Designing an antibody against a basic, greasy patch on a DUF4031 protein

The target is a DUF4031 domain-containing protein from Vitreoscilla, and the site in question poses a mixed chemical problem. Arginines, lysines and histidines give it a strong positive character, yet leucines, valines and alanines sit among them. A loop through the middle also offers exposed backbone groups. A binder has to answer charge with charge, cover the greasy spots and satisfy the loop, all at once.

The binder is an antibody variable fragment. Residues are numbered sequentially along each chain as shown. Both the structures and the binding outcomes here are a model's estimates, plausible perhaps, but never tested at the bench.

Target sequence: MTVWVDDMRIVKNGQDRCHLLADSWEEMHAFALQQLQLPKQRFHAASRLPHYDITWAERDRAIALGAILIHRRELVKKAHVLLAQKPFLTDEN

Starting design, heavy and light variable domains: VH: QVQLQQSGAELMNPGASVKISCKSTGYTFDLDLSEWVKQRPGHGLEWMGEIFLEVDVTNHNEKFKGKAIFTADASSNTAYMELSSLTSEDSAVYYCARRDFDDEESAPYWGQGTLVTVSA VL: DVLMTQTPLSLPVSLGDQASISCRSSQTLRTFFNLLRVEWYLQKPGQSPKLLIYKVSNRASGVPDRVSGSGSGTDFTLKISRVEAEDLGVYYCFQYYGRTLTFGGGTKLEIK

In the starting model, heavy-chain Glu35 and Glu50 form salt bridges with the target's Arg48. Heavy-chain Phe52 and Phe101 cover the target's Leu49 and Val76. On the other side, light-chain Phe33 lies against the target's Lys40 and Phe43, while light-chain Arg37 and Tyr96 hydrogen-bond to the backbone of the target's Ala46. This design is the first lead.

1. The outcome of substituting heavy-chain serine 34 to alanine is no real change in predicted binding. Ser34 is in CDR-H1 and has no steady contact with the target, and neither does Ala34. Elsewhere, light-chain Arg99 loses its contacts with the target's His80 while heavy-chain Phe52 gains one. Removing a hydroxyl that touches nothing on the target probably matters little. The current lead stays as it is.

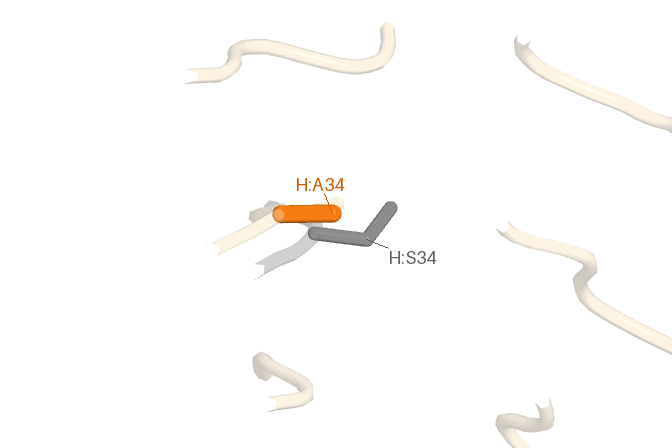
Heavy-chain serine 34 to alanine, with the old side chain gray and the new one orange; no target residue is close enough to be drawn. Each close-up shows one of several predicted models, with close polar atoms joined by dashes; some don't hold up in repeat predictions, and the text doesn't count them.

2. Our calculations indicate that light-chain arginine 99 to tyrosine is neutral toward complex formation. In CDR-L3, Arg99 hydrogen-bonds to the target's His80 and lies along His80, Leu83 and Ala84. Tyr99 does all of this too, which may be why the prediction does not move: tyrosine also pairs a polar group with a sizeable side chain. The lead is unchanged.

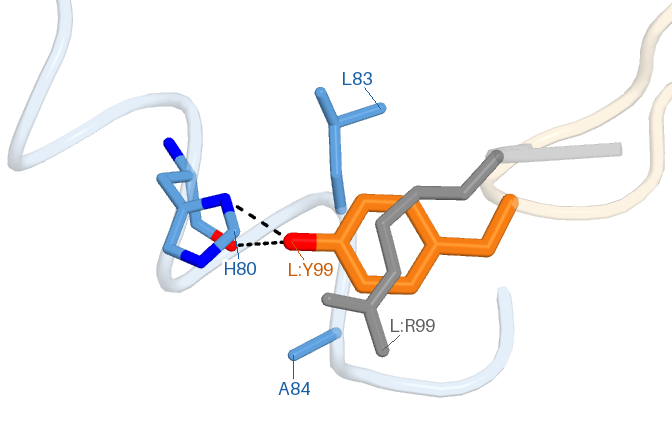
Light-chain arginine 99 to tyrosine, beside the target's His80, Leu83 and Ala84.

3. So, the light-chain arginine 99 to glutamate mutant versus the current lead: they are predicted to bind the same. This time the contacts do change. Glu99 gives up the target's His80 and Ala84, keeps Leu83, and makes a hydrogen bond from its own backbone to the target's Arg48. Even a reversed charge is tolerated in the model, so the contacts with His80 are perhaps worth little. The lead stays.

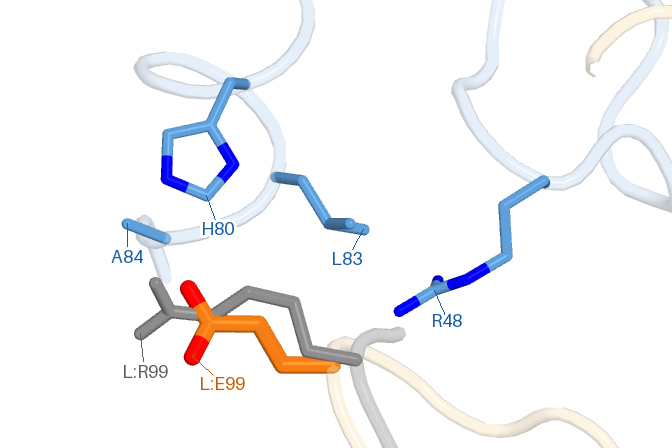
Light-chain arginine 99 to glutamate, with the target's Arg48, His80, Leu83 and Ala84.

4. One would expect the mutant with heavy-chain leucine 31 to phenylalanine, heavy-chain aspartate 102 to glutamine and light-chain phenylalanine 32 to tyrosine to bind the target just as tightly as the current lead. Leu31, in CDR-H1, touches only the target's Met8, whereas Phe31 also reaches His19, Leu49 and Val76. In CDR-H3, Gln102 loses the hydrogen bond that Asp102 makes to the target's His19. Light-chain Tyr32 keeps the target's His29 but lets go of Leu33 and Phe88. The larger ring at heavy-chain 31 may offset the other losses. None of the three is kept.

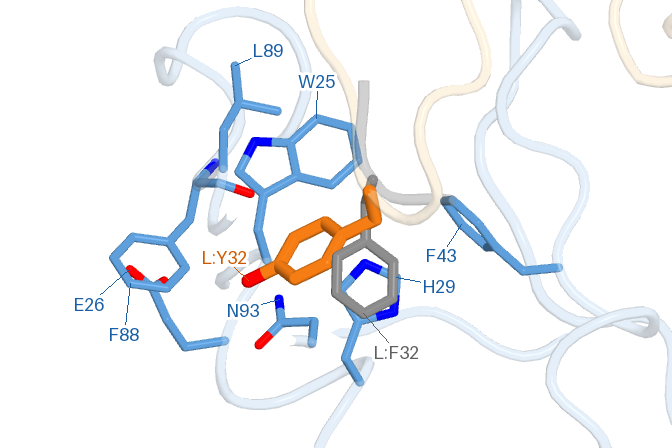
Light-chain phenylalanine 32 to tyrosine, among target residues including Trp25, His29, Phe43, Phe88 and Leu89.

5. My guess is that heavy-chain glutamate 104 to glycine, light-chain phenylalanine 33 to glutamine and light-chain arginine 37 to leucine together leave binding unchanged. Glu104, in CDR-H3, hydrogen-bonds to the target's His44 and to the backbone of Ser47; Gly104 only grazes Ala46 and Ser47. In CDR-L1, Gln33 keeps the target's Lys40 but loses Phe43, and Leu37 trades a hydrogen bond to the Ala46 backbone for apolar contact with Ala45 and Ala46. The interface looks poorer overall, and the contacts do not explain why the prediction holds steady. The lead remains the starting design.

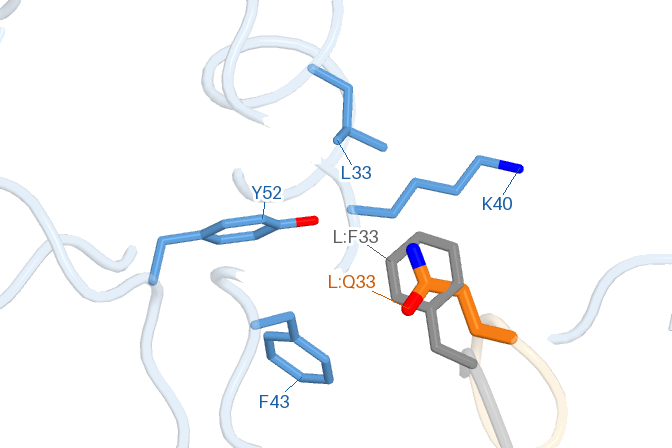
Light-chain phenylalanine 33 to glutamine, with the target's Leu33, Lys40, Phe43 and Tyr52.

6. The outcome of combining heavy-chain glutamate 104 to histidine, light-chain phenylalanine 32 to asparagine and light-chain lysine 55 to phenylalanine is a predicted loss of binding. In the lead, Glu104 bonds with the target's His44 and the Ser47 backbone, Phe32 covers His29, Leu33 and Phe88, and Lys55, in CDR-L2, rests on Ala46. The model cannot place the three new side chains reliably, so no contact can be blamed. One likely factor is that asparagine, small and polar, suits the greasy surroundings of light-chain 32 poorly. The lead stays.

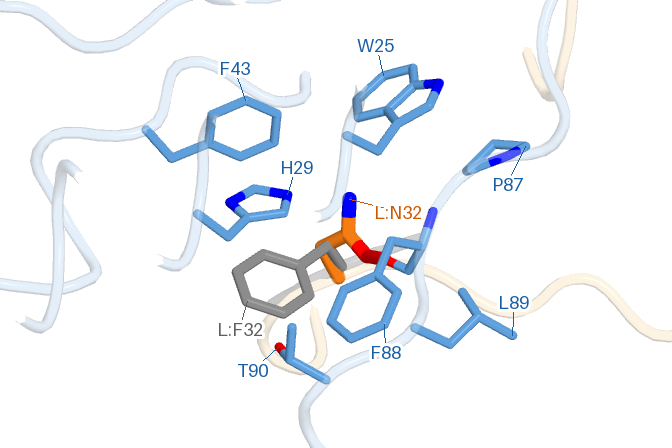
Light-chain phenylalanine 32 to asparagine, among target residues including Trp25, His29, Phe43, Pro87 and Phe88.

7. Our calculations indicate that heavy-chain phenylalanine 52 to isoleucine, heavy-chain asparagine 59 to serine and light-chain arginine 99 to histidine are, as a set, neutral toward complex formation. In CDR-H2, Ile52 loses the target's Leu49 and only brushes Val76, while residue 59 skims His80 before and after. His99 keeps its hydrogen bond to the target's His80 and its contact with Leu83. Heavy-chain Glu104 and light-chain Tyr96 both lose hydrogen bonds to the target's loop, and the contacts do not show what makes up for that. The lead is unchanged.

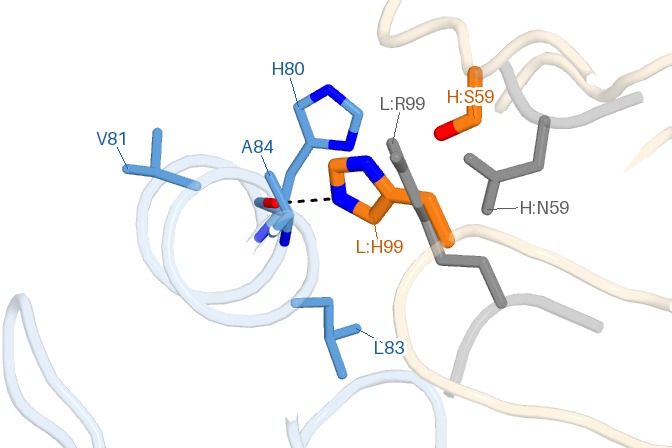
Light-chain arginine 99 to histidine and heavy-chain asparagine 59 to serine, with the target's His80, Val81, Leu83 and Ala84.

8. So, the mutant with heavy-chain aspartate 30 to isoleucine, heavy-chain phenylalanine 52 to tyrosine and light-chain glycine 98 to leucine versus the current lead: the mutant is predicted to bind tighter. The clearest change is in CDR-L3, where Gly98 hardly meets the target and Leu98 covers Leu83, Lys86 and Pro87. Tyr52 keeps the target's Val76 and exchanges Leu49 for Arg48. Ile30, in CDR-H1, makes only glancing contact with Met8 and Arg72. An apolar side chain over the target's leucine and proline plausibly helps, but the three substitutions are not separated. All three carry forward in the new lead.

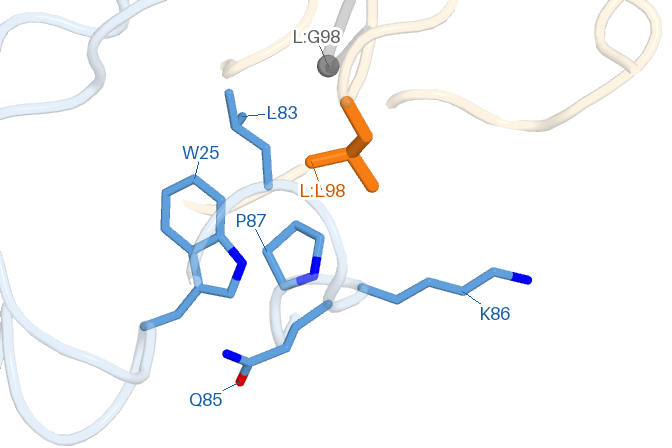
Light-chain glycine 98 to leucine, with the target's Trp25, Leu83, Gln85, Lys86 and Pro87.

9. One would expect the heavy-chain valine 55 to tryptophan mutant to bind the target more tightly than the current lead. Val55, in CDR-H2, rests on the target's Arg73 and Val76. Trp55 keeps both and adds a side-chain hydrogen bond to the backbone of Arg72. Tryptophan is large and mostly apolar yet has one polar group, which probably lets it do both jobs. Heavy-chain Phe101 also gains backbone hydrogen bonds to the target's Ser47 and Arg48. This substitution stands alone, so the predicted gain belongs to it. Trp55 joins the lead.

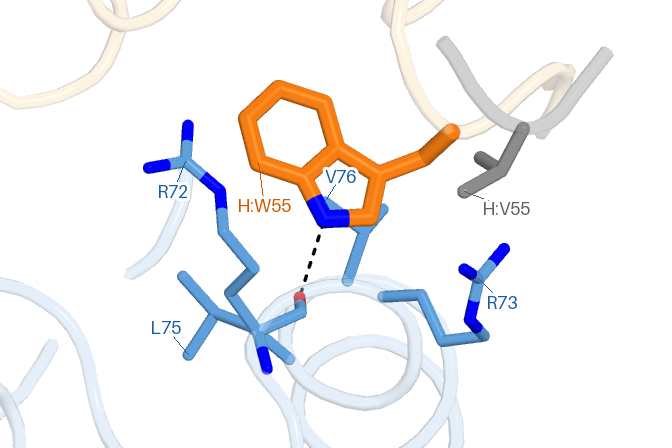
Heavy-chain valine 55 to tryptophan, with the target's Arg72, Arg73, Leu75 and Val76.

10. My guess is that heavy-chain leucine 31 to glutamine, light-chain phenylalanine 33 to histidine and light-chain arginine 37 to tryptophan together weaken binding greatly. Gln31 still touches the target's Met8. His33 keeps only Phe43, where Phe33 also covers His29, Leu33 and Lys40. Trp37 shifts from the target's Ala46 to Ser47, and heavy-chain Phe101 loses its backbone hydrogen bonds. Losses at several places may add up here, and no single substitution can be held responsible. The lead with Trp55 stays.

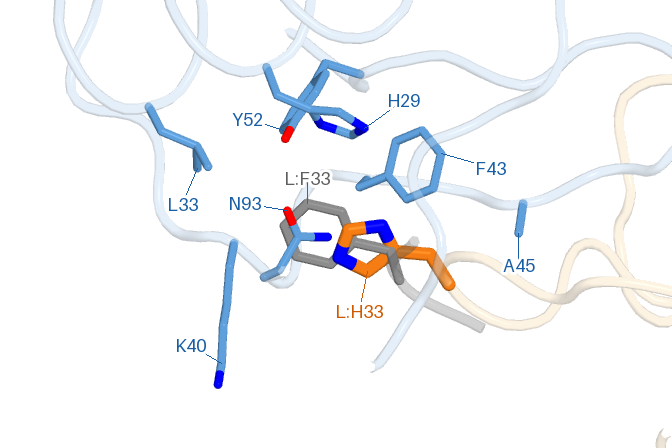
Light-chain phenylalanine 33 to histidine, among target residues including His29, Leu33, Lys40, Phe43 and Tyr52.

11. The outcome of combining heavy-chain phenylalanine 101 to leucine, light-chain arginine 37 to isoleucine and light-chain tyrosine 96 to leucine is a predicted loss of binding. Leu101 still lies against the target's Leu49 and now Arg48, but the backbone hydrogen bonds made by Phe101 are gone. Ile37 stays on Ala46. Leu96, in CDR-L3, keeps contact with Arg48 but drops the hydrogen bond to the Ala46 backbone, since leucine's side chain has no polar group. That may be part of the cost. The lead is unchanged.

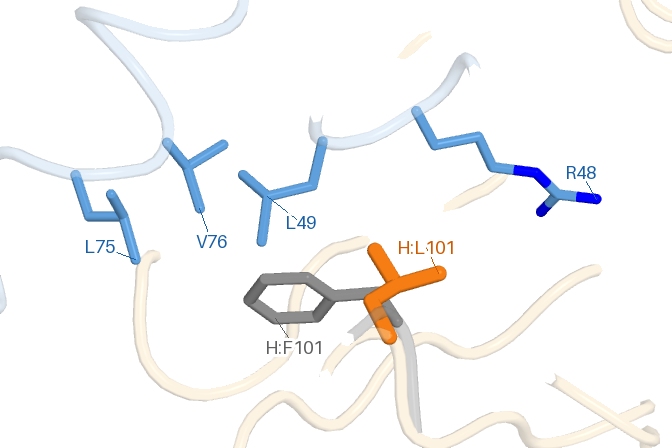
Heavy-chain phenylalanine 101 to leucine, with the target's Arg48, Leu49, Leu75 and Val76.

12. Our calculations indicate that heavy-chain glutamate 54 to leucine, arginine 99 to threonine and aspartate 102 to glycine together strongly disfavor complex formation. In the lead, Glu54 forms a salt bridge with the target's Arg72, and Asp102 hydrogen-bonds to His19 and His51. Arg99 sits close to the target's Arg48, a like charge. The new residues have no dependable placement in the model, but taking two acids away from so basic a surface probably costs attraction. The lead stays.

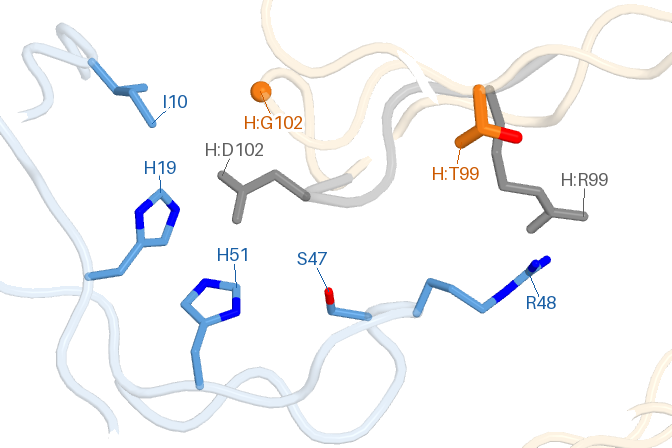
Heavy-chain aspartate 102 to glycine and arginine 99 to threonine, laid onto the earlier design's pose, with the target's Ile10, His19, Ser47, Arg48 and His51.

13. So, the mutant with heavy-chain tyrosine 52 to tryptophan, light-chain phenylalanine 33 to asparagine and light-chain tyrosine 96 to threonine versus the current lead: the mutant is predicted to bind much weaker. Trp52 keeps the target's Leu49 and Val76 and swaps His80 for Arg48. Asn33 gains a hydrogen bond to His29 but loses Leu33 and Lys40. Thr96 bonds to Ser47 instead of the Ala46 backbone and no longer covers Arg48, perhaps because it is much smaller than tyrosine. Heavy-chain Phe101 loses its listed contacts as well. The lead is unchanged.

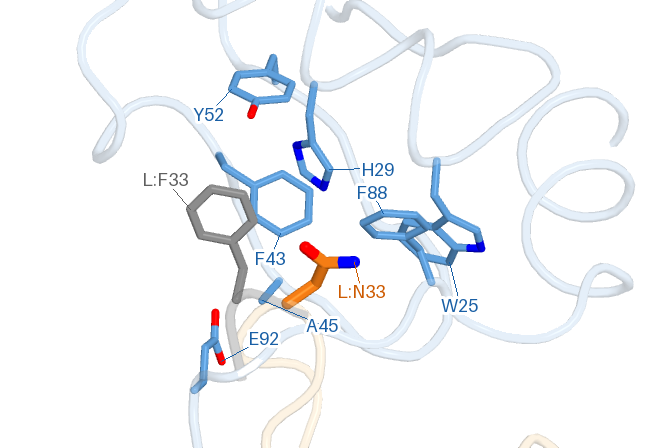
Light-chain phenylalanine 33 to asparagine, among target residues including Trp25, His29, Phe43, Tyr52 and Phe88.

14. One would expect the mutant with heavy-chain isoleucine 30 to alanine, leucine 31 to isoleucine and glutamate 35 to tyrosine to bind the target far more weakly than the current lead. Ala30 touches the target's Ile10, and Ile31 holds Met8 and adds Leu49, so those two positions lose little. Glu35 is different: its salt bridge with Arg48 disappears, and Tyr35 has no steady contact in its place. Losing a negative charge beside an arginine is the likeliest cause, though the three changes come together. The lead stays.

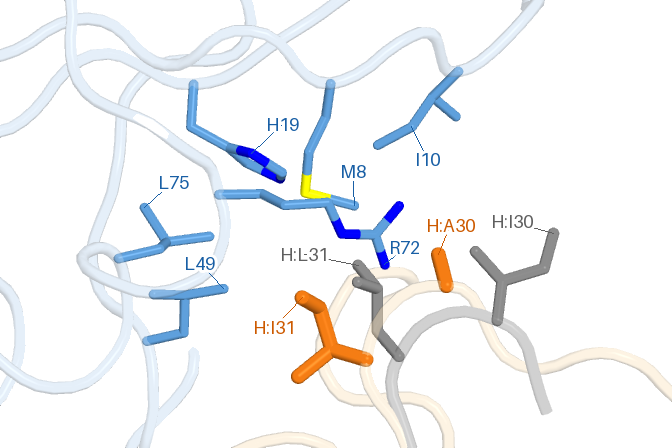
Heavy-chain leucine 31 to isoleucine and isoleucine 30 to alanine, with the target's Met8, Ile10, His19, Leu49, Arg72 and Leu75.

15. My guess is that light-chain arginine 30 to histidine leaves binding unchanged. Arg30, in CDR-L1, rests on the target's Leu89; His30 makes only light contact with Pro87, Leu89 and Thr90. Heavy-chain Ile30 gains a backbone hydrogen bond to the target's Arg72. The light-chain arginine's hold on Leu89 probably contributes little. The lead keeps Arg30.

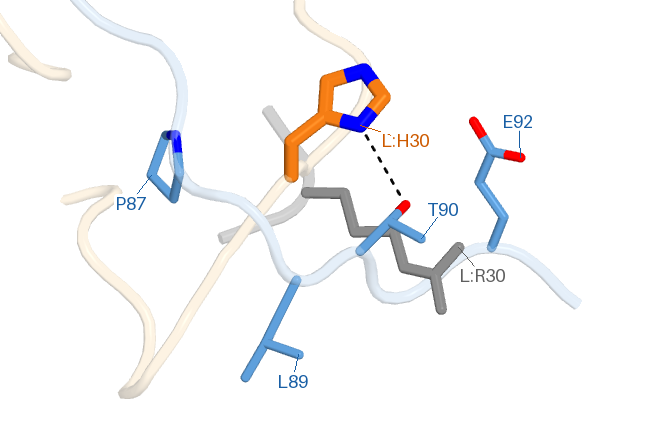
Light-chain arginine 30 to histidine, with the target's Pro87, Leu89, Thr90 and Glu92.

16. The outcome of combining heavy-chain leucine 33 to tyrosine, heavy-chain tryptophan 55 to isoleucine and light-chain phenylalanine 32 to tyrosine is a large predicted loss of binding. Tyr33 still covers the target's Arg48 and adds a hydrogen bond to it, and light-chain Tyr32 keeps His29 and gains Phe88. Ile55 holds Arg73 and Val76 but cannot hydrogen-bond to the Arg72 backbone, having no polar group in its side chain. That fits the earlier gain from Trp55, although the other two changes may share the blame. The lead stays.

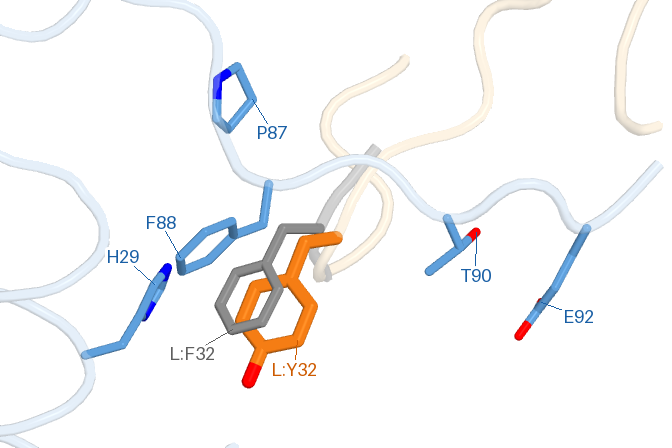
Light-chain phenylalanine 32 to tyrosine, with the target's His29, Pro87, Phe88, Thr90 and Glu92.

17. Our calculations indicate that heavy-chain leucine 31 to phenylalanine, heavy-chain glutamate 35 to proline and light-chain arginine 30 to lysine together disfavor complex formation. Phe31 keeps the target's Met8 and adds Ile10 and His19. Lys30 leaves Leu89 for Glu92. Pro35 has no steady contact, and the salt bridge from Glu35 to Arg48 is lost. An uncharged residue cannot replace that pairing, which probably outweighs the added contacts. The lead is unchanged.

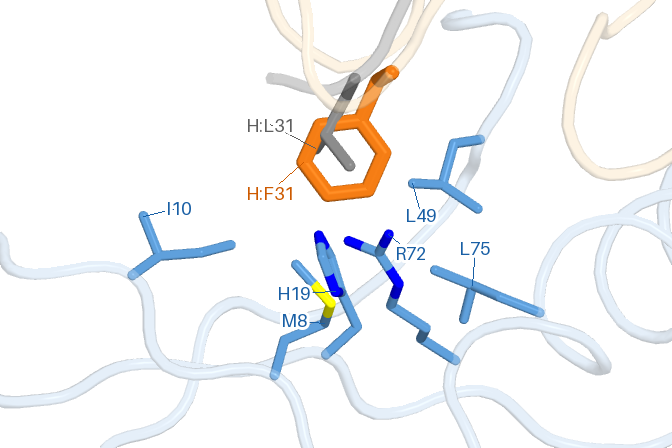
Heavy-chain leucine 31 to phenylalanine, with the target's Met8, Ile10, His19, Leu49, Arg72 and Leu75.

18. So, the mutant with heavy-chain phenylalanine 101 to glycine, light-chain arginine 30 to histidine and light-chain arginine 99 to leucine versus the current lead: the mutant is predicted to bind tighter. Gly101 gives up the ring's contact with the target's Leu49 but pairs backbone to backbone with both Arg48 and Leu49. Leu99 covers His80, Leu83 and Ala84, where the lead's Arg99 touches only Leu83. His30 again makes only light contact. Apolar leucine plausibly suits Leu83 and Ala84, but the credit cannot be divided. All three substitutions enter the lead.

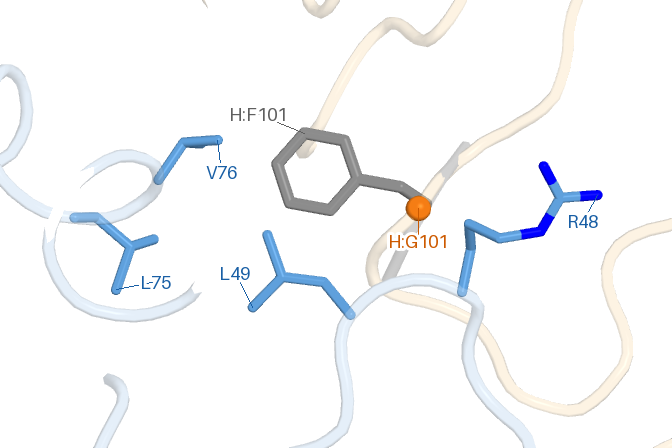
Heavy-chain phenylalanine 101 to glycine, with the target's Arg48, Leu49, Leu75 and Val76.

This last mutant is the best design overall, and it is predicted to bind far better than the starting design.

Final design, heavy and light variable domains: VH: QVQLQQSGAELMNPGASVKISCKSTGYTFILDLSEWVKQRPGHGLEWMGEIYLEWDVTNHNEKFKGKAIFTADASSNTAYMELSSLTSEDSAVYYCARRDGDDEESAPYWGQGTLVTVSA VL: DVLMTQTPLSLPVSLGDQASISCRSSQTLHTFFNLLRVEWYLQKPGQSPKLLIYKVSNRASGVPDRVSGSGSGTDFTLKISRVEAEDLGVYYCFQYYLLTLTFGGGTKLEIK

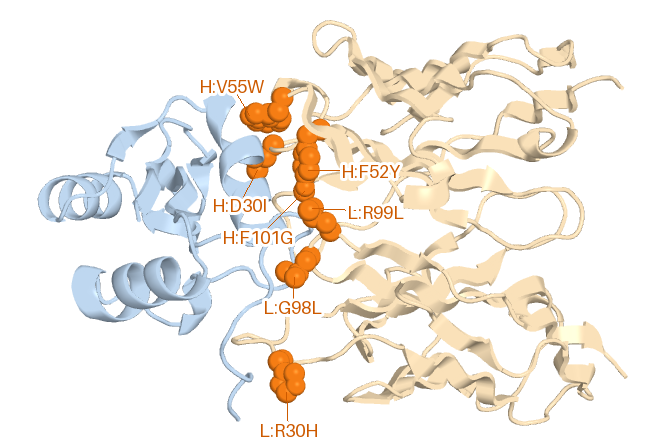
The whole final complex, with the target in pale blue, the binder in pale orange and the side chains that differ from the start as orange spheres.

What does this target want from a binder? The predictions favor acids facing its arginines. Heavy-chain Glu35 pairs with the target's Arg48, and both mutants that lose it fare worse, though always with other changes. Glu50 meets the same arginine and was never varied. Glu54 pairs with Arg72, and its one replacement came in a much weaker set.

The clearest single lesson is at heavy-chain 55, where a large aromatic side chain with a polar group is favored: tryptophan covers Arg73 and Val76 and reaches the Arg72 backbone. At heavy-chain 101 the side chain seems dispensable. Glycine appears in the best design, and what remains there is backbone pairing with the target's loop.

On the light chain, the predictions favor apolar side chains at 98 and 99, near the target's Leu83, although leucine was never tested alone at either position. Position 99 is forgiving, since tyrosine and glutamate change nothing on their own. Tyr96 looks worth keeping for its reach to both Arg48 and the Ala46 backbone; leucine and threonine there came only in weaker sets. Phe33 is less certain: histidine and asparagine appear in much weaker mutants, but glutamine appears in a neutral one.

The thing to avoid, on this evidence, is stripping acids from the heavy chain where it faces the arginines, or shrinking Trp55. Where substitutions came together, these remain leads to test one at a time.